How does a small protein hold on to a surface that is part oily and part charged? Our target, a WapI family immunity protein from Paenibacillus, poses that problem where its strands meet a helix: hydrophobic side chains lie beside lysines, an arginine and exposed backbone.

The target sequence is: MKIQSINQSSVLKLLHIQSERHYLPSISLSVSVADSGFCGENPEVWFEADEVSRFVTAVQKLDRERKGSAKLSSMSPDECLLAIISVDRSGHLVLEYQLSSQVYLEHSSQKRLVSGGFDLNPTDLERMHKFFSALAAV

We start from this 63-residue minibinder: MNSIRIEYQTSSGKFYDYEFSSADEVDDTIDDIYDEAYDSPDVSDLFELALELQKVAKAFENQ

Computed backbone of the complex, before any changes:
Amino acid sequence: MKIQSINQSSVLKLLHIQSERHYLPSISLSVSVADSGFCGENPEVWFEADEVSRFVTAVQKLDRERKGSAKLSSMSPDECLLAIISVDRSGHLVLEYQLSSQVYLEHSSQKRLVSGGFDLNPTDLERMHKFFSALAAV
Amino acid sequence: MNSIRIEYQTSSGKFYDYEFSSADEVDDTIDDIYDEAYDSPDVSDLFELALELQKVAKAFENQ
């Protein structure tokens, strides 16, 4: 699923990879961002099924009330954070993202990070709601 | 090298047949598949189809 900014300078892509059904129900997504020359991709990020369900509920509440936020965090919390935030009383929305990965060196580790945000229109909010609602069924 | 054809049949017997000329066409089709999956009895098959289509999009990007 592709979400673009209005001027198409920013894009978020989400792709379902697999689902895990035993012990701790979870799903994995490929998450990629390209934002005005800054790019990042996590090819497989795991989310608890309950975290996805809470996000779906929060998105519905955000759309209905036109205030607050909806946040989705990976099981490894620094790998992927997505947030949808109401930024004014008119109900304008911003999609915020943070992707990170660890690079293990011989004696240390380093974090690679890309973060940013762009305006999210109501049509794309509904597409996000549908996508994550469908994930609960796979 | 100018197009890639994909055929897919769901467990319920529904057919999907595509011919793509660019990664952008594939990405738009993935979006259509995810929109269809929301209220579909074939939700798992459609998510599988989207994953196969992503491989096609990557093939165009590597040309």

Every structure and every effect on binding here is computed, a judgment drawn from a predicted interface rather than a measurement. Each trial modifies the best design so far, which we call the reference. Substitutions are always in the binder.

## Trial 1: D31L

D31, in the binder's first helix, hydrogen-bonds to the backbone of target K2, rests against that lysine and forms a salt bridge with target R127. With D31L, the reference is predicted to be by far the better binder. The variant has no reliable placement, probably because leucine brings only hydrocarbon to a spot that calls for a polar partner.

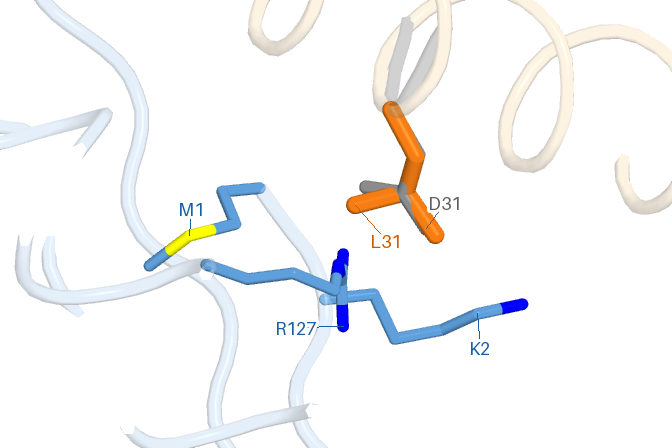
D31L near target M1, K2 and R127, overlaid on the reference pose, with the old side chain gray, the new one orange and target residues blue. Only one of the repeated predictions is pictured each time, with dashes for its possible hydrogen bonds; the description keeps to bonds found in a majority of the models.

## Trial 2: F47A

F47, in the second helix, nestles among target H16, A134, L135 and V138. Compared with the reference, F47A produces much looser predicted binding. The model cannot settle on a complex, and a methyl group presumably leaves the ring's hydrophobic seat empty.

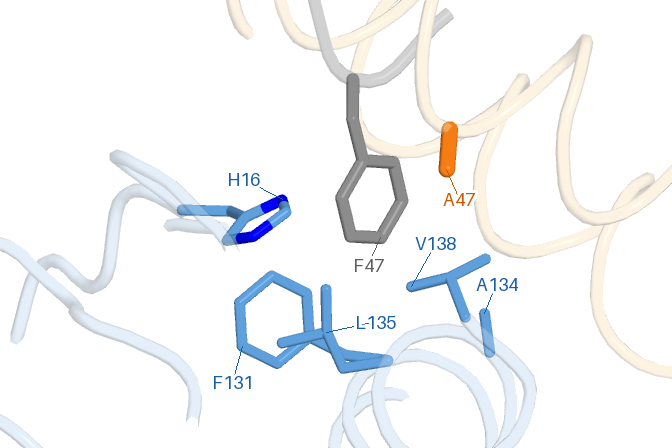
F47A with target H16, F131, A134, L135 and V138.

## Trial 3: Y34K

Y34, in the first helix, lies against target M1, L15 and F131 and hydrogen-bonds to the backbone of H16. We make Y34K, and computed affinity falls steeply. Docking becomes uncertain. Lysine likely puts a charge among oily neighbors without replacing the ring or its well-placed hydroxyl.

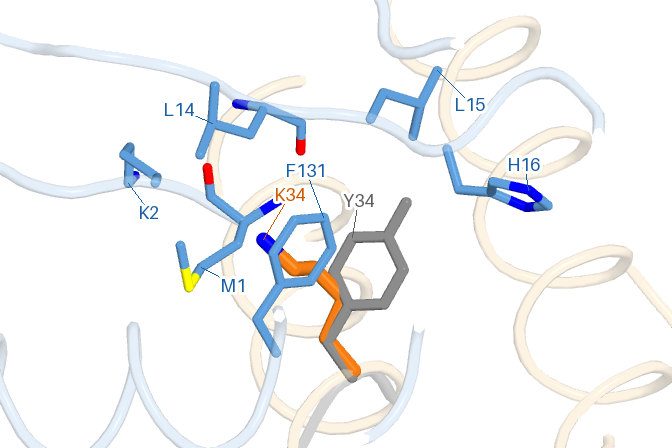
Y34K overlaid on the reference pose, near target M1, L15, H16 and F131.

## Trial 4: A50F

A50, in the second helix, just grazes target L15. The A50F variant's predicted affinity is far lower than the reference's. No dependable arrangement emerges, which suggests there is too little room here for a ring.

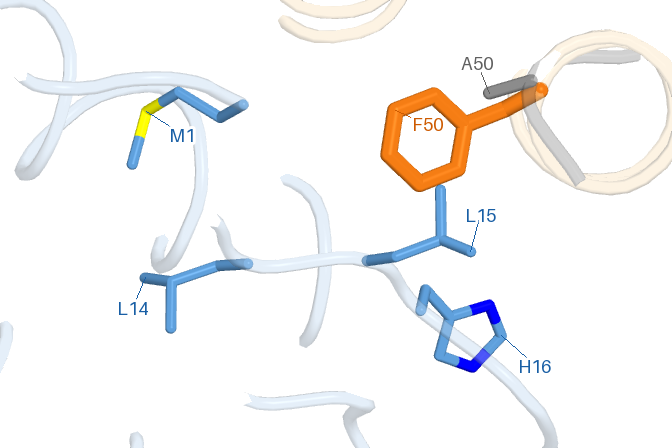
A50F overlaid on the reference pose, near target M1, L14, L15 and H16.

## Trial 5: Y38K

Y38, in the loop between the binder's helices, leans on target K130 and S133. The modeling suggests that Y38K greatly loosens binding. The binder's position is now unclear; plausibly, a flat contact surface is lost and the new positive charge is repelled by K130.

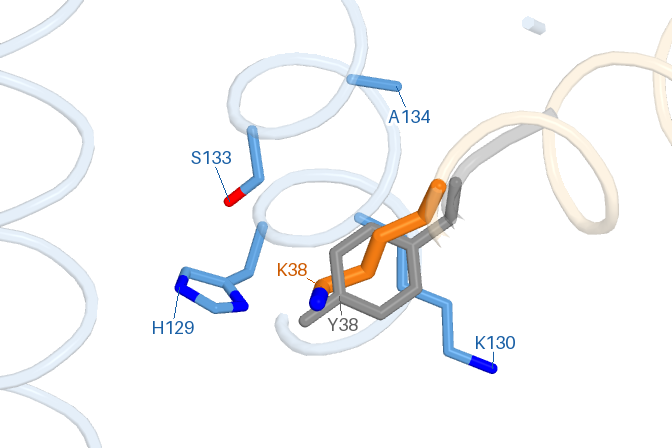
Y38K beside target H129, K130, S133 and A134.

## Trial 6: D28E, Y34R and K58R

Binder D28 forms a salt bridge with target K2, Y34 sits against M1, L15 and F131, and K58 brushes target E41. The predicted effect of D28E, Y34R and K58R together is sharply reduced binding, with no trustworthy pose. We cannot divide the blame, though Y34R echoes the earlier exchange of this ring for a positive charge.

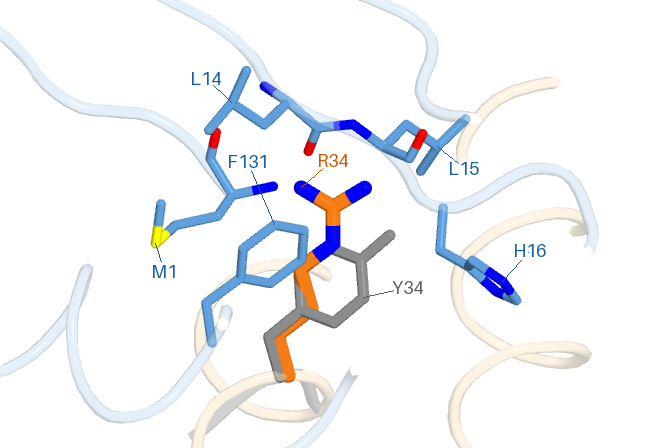
Y34R overlaid on the reference pose, near target M1, L15, H16 and F131.

## Trial 7: F47D, L51I and Q54D

Along the second helix, F47 occupies its hydrophobic seat while L51 and Q54 touch target L15. With F47D, L51I and Q54D, the variant is predicted to trail far behind the reference. It docks unconvincingly. Burying aspartate at position 47 is a likely cost, although the substitutions are not tested separately.

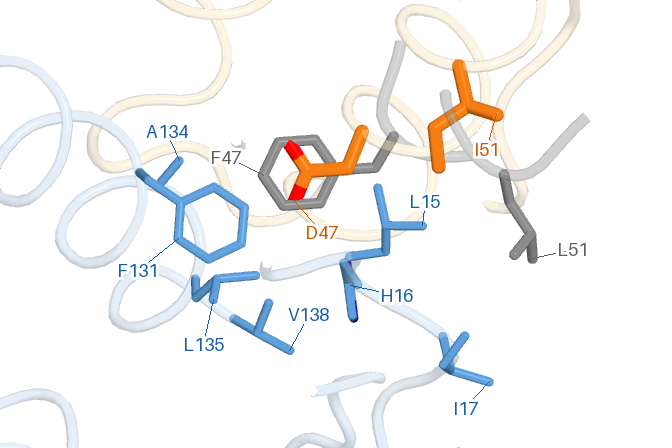
F47D and L51I among target L15, H16, I17, F131, A134, L135 and V138.

## Trial 8: E61I

E61, late in the second helix, makes only glancing contact with target K13. E61I produces predicted binding about equivalent to the reference's, and we keep the reference. Isoleucine makes no persistent target contact, so this position appears peripheral.

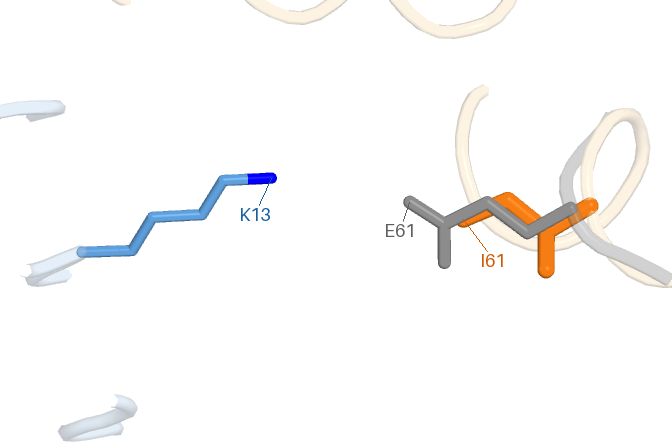
E61I near target K13.

## Trial 9: D27E

D27, in the first helix, forms a salt bridge with target K13. We introduce D27E, and computed affinity holds roughly steady, so the reference stays. The longer glutamate pairs with both K2 and K13. Keeping the charge seems sufficient, and an added salt bridge need not bring a gain.

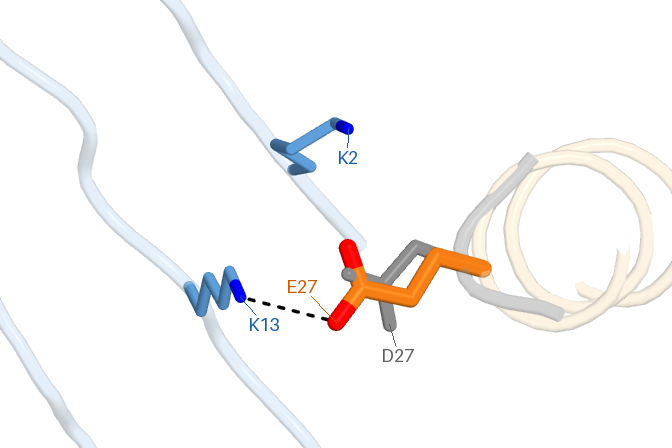
D27E with target K2 and K13.

## Trial 10: F47N, A50Q and L51M

Binder F47 meets target H16, A134, L135 and V138, while A50 skims L15 and L51 presses against it. With F47N, A50Q and L51M, predicted affinity is far below the reference's. The model finds no convincing fit, perhaps because polar amides now face a largely hydrophobic patch.

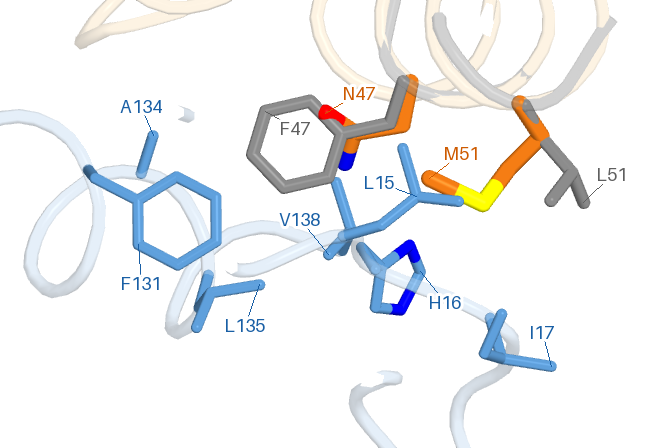
F47N and L51M overlaid on the reference pose, near target L15, H16, F131, L135 and V138.

## Trial 11: F47N, K58H and E61K

Here F47 changes alongside K58 and E61, which lightly touch target E41 and K13, respectively. The model suggests that F47N, K58H and E61K weaken binding severely, leaving the pose unresolved. Losing the ring is the natural suspect, but a lysine near target K13 could contribute.

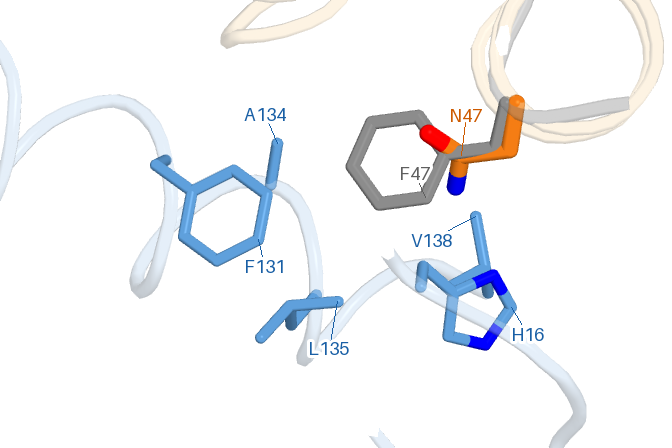
F47N overlaid on the reference pose, near target H16, F131, A134, L135 and V138.

## Trial 12: A37L

A37, in the first helix, is only just in contact with target A134. The computed effect of A37L is a large drop in binding. Leucine does settle against A134, and binder D35 gains a salt bridge with target R127, but binder Y38 loses S133. The extra bulk may disturb the fit, although these contacts hardly explain so large a drop.

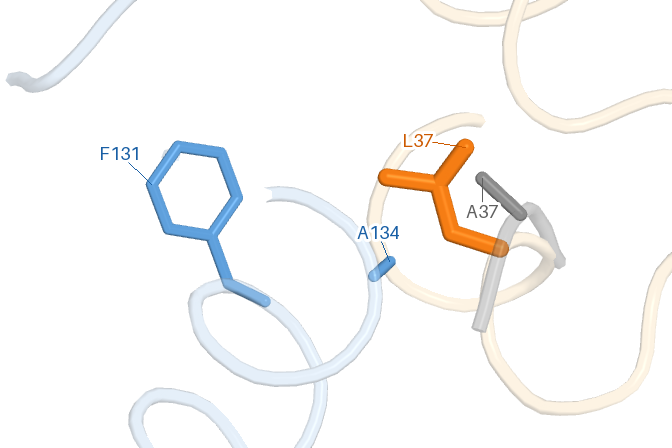
A37L beside target F131 and A134.

## Trial 13: D31N

Binder D31 engages the backbone of target K2 and the charge of R127. With D31N, the variant is predicted to outperform the reference, and it becomes our new reference.

Asparagine keeps the backbone hydrogen bond and rests against K2 and R127, giving up the salt bridge. Meanwhile, binder D24 and D27 gain salt bridges with K2. Set beside leucine, this suggests that position 31 needs hydrogen bonding more than charge. A neutral amide may also be cheaper to bury.

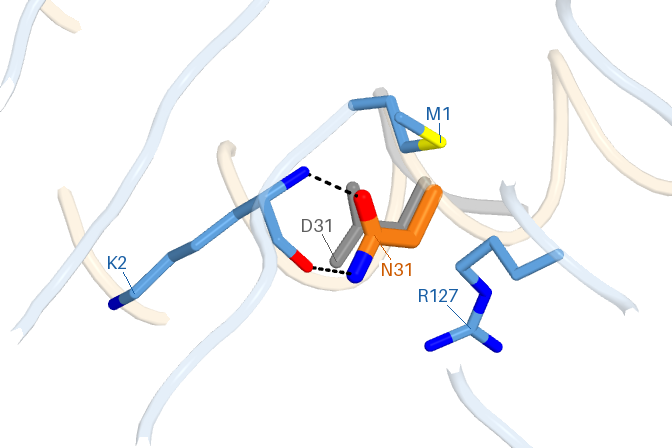
D31N with target M1, K2 and R127.

## Trial 14: D27S

Binder D27 now lies against target K2 and pairs with both K2 and K13. Compared with the new reference, D27S produces far weaker predicted binding, without a credible pose. Glutamate was tolerated earlier, so serine probably lacks the charge and reach these lysines favor.

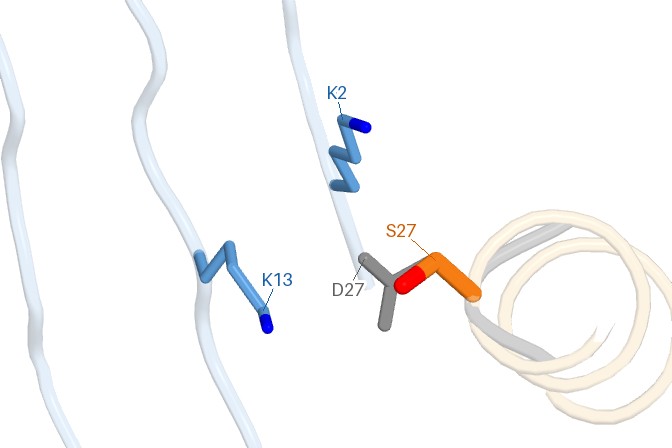
D27S overlaid on the reference pose, near target K2 and K13.

## Trial 15: F47M, K58R and E61Q

In this reference, binder F47 also reaches target F131, K58 forms a salt bridge with target E41, and E61 grazes K13. We make F47M, K58R and E61Q, and modeled affinity falls a long way.

Methionine retains H16, A134 and L135 but loses F131 and V138. R58 only brushes E41, Q61 remains marginal, and binder Y38 picks up target H129. A thinner filling at 47 and the lost salt bridge could both matter.

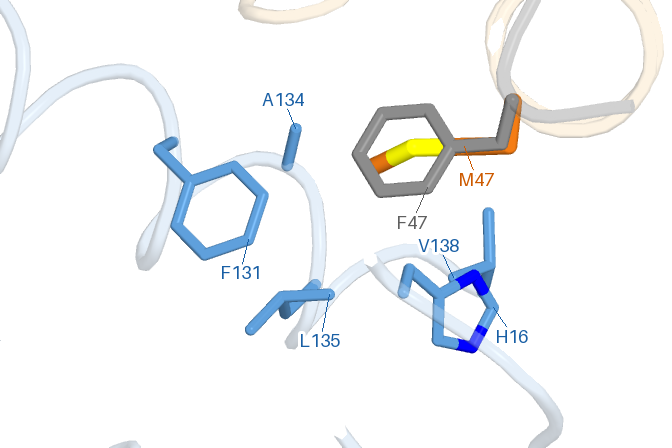
F47M with target H16, F131, A134, L135 and V138.

## Trial 16: Y38F

Binder Y38 rests on target K130 and S133. The Y38F variant's predicted affinity is about the same as that of the reference, which we retain. Phenylalanine keeps both contacts, implying that the ring does the work and the hydroxyl is dispensable.

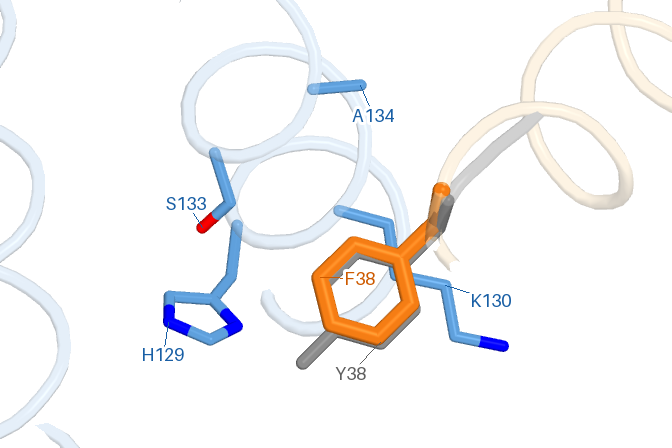
Y38F beside target H129, K130, S133 and A134.

## Trial 17: D27E, Y38W and A50F

Binder D27 pairs with target K2 and K13, Y38 contacts K130 and S133, and A50 skims L15. The model suggests that D27E, Y38W and A50F together loosen binding greatly, and it cannot place the binder reliably. A50F was similarly damaging alone, so we cannot judge tryptophan from this.

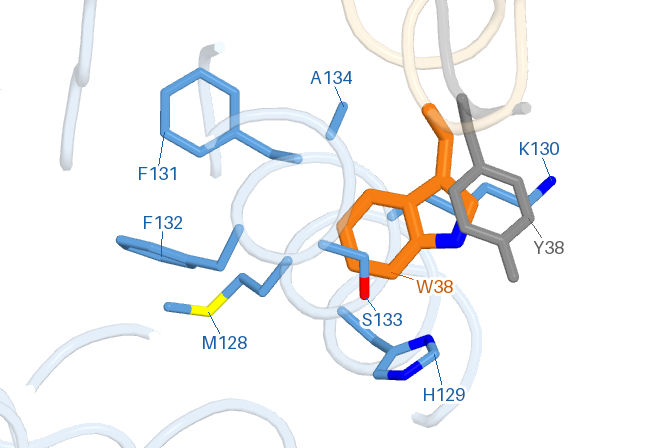
Y38W overlaid on the reference pose, near target H129, K130, S133 and A134.

## Trial 18: Y38F, S44K and F60L

Binder Y38 lies on target K130 and S133. In the second helix, S44 grazes target A137 and V138, while F60 has no lasting target contact. The predicted effect of Y38F, S44K and F60L is improved binding, and all three are carried forward.

F38 keeps the same partners, K44 lies against V138, and L60 stays clear of the target. Since Y38F alone changed little, the gain may come from lysine's hydrocarbon stem covering V138, an indirect effect of L60, or the combination.

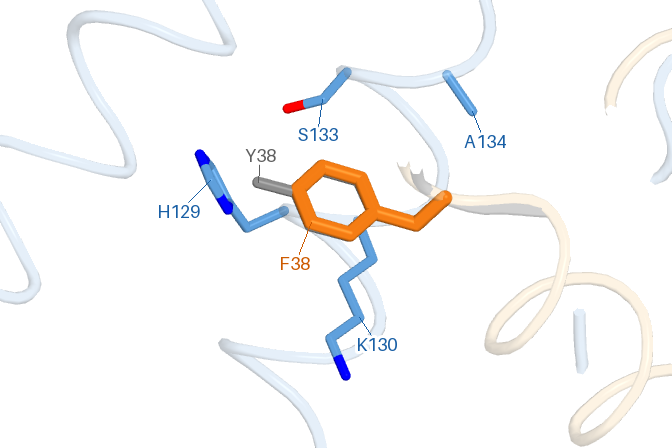
Y38F with target H129, K130, S133 and A134.

## What this target wants

The best design carries D31N, Y38F, S44K and F60L. It is predicted to bind far better than the starting design, through a confidently modeled interface.

Its sequence is: MNSIRIEYQTSSGKFYDYEFSSADEVDDTINDIYDEAFDSPDVKDLFELALELQKVAKALENQ

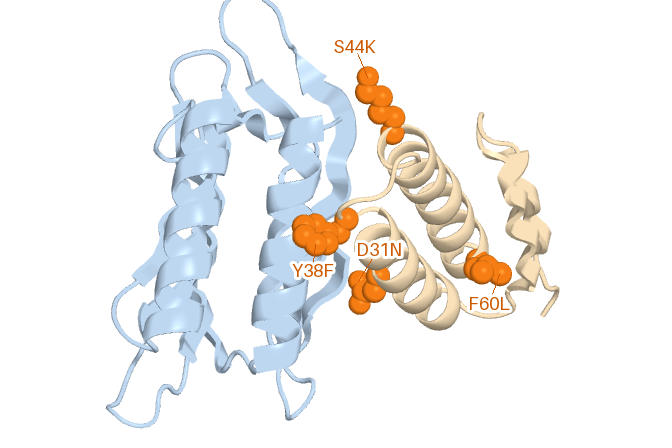
The final complex, with the target pale blue, the binder pale orange and side chains that differ from the start as orange spheres.

The predictions favor an aromatic center with a polar rim. Binder Y34 covers target M1, L15 and F131 and bonds to the H16 backbone, while F47 fills the space among H16, F131, A134, L135 and V138. Position 38 suits tyrosine or phenylalanine against K130 and S133. Binder V43, K44, L51 and Q54 extend the contact, though none is tested alone.

At the rim, the predictions favor an acid at binder position 27 for target K2 and K13, and asparagine at 31 for the K2 backbone. Binder D24 and D35 add salt bridges to K2 and R127.

They disfavor shrinking F47, putting lysine at 34 or 38, making 31 hydrophobic or removing the acid at 27. They also argue against bulky replacements for A37 and A50, where a light touch on the target apparently leaves little room to spare.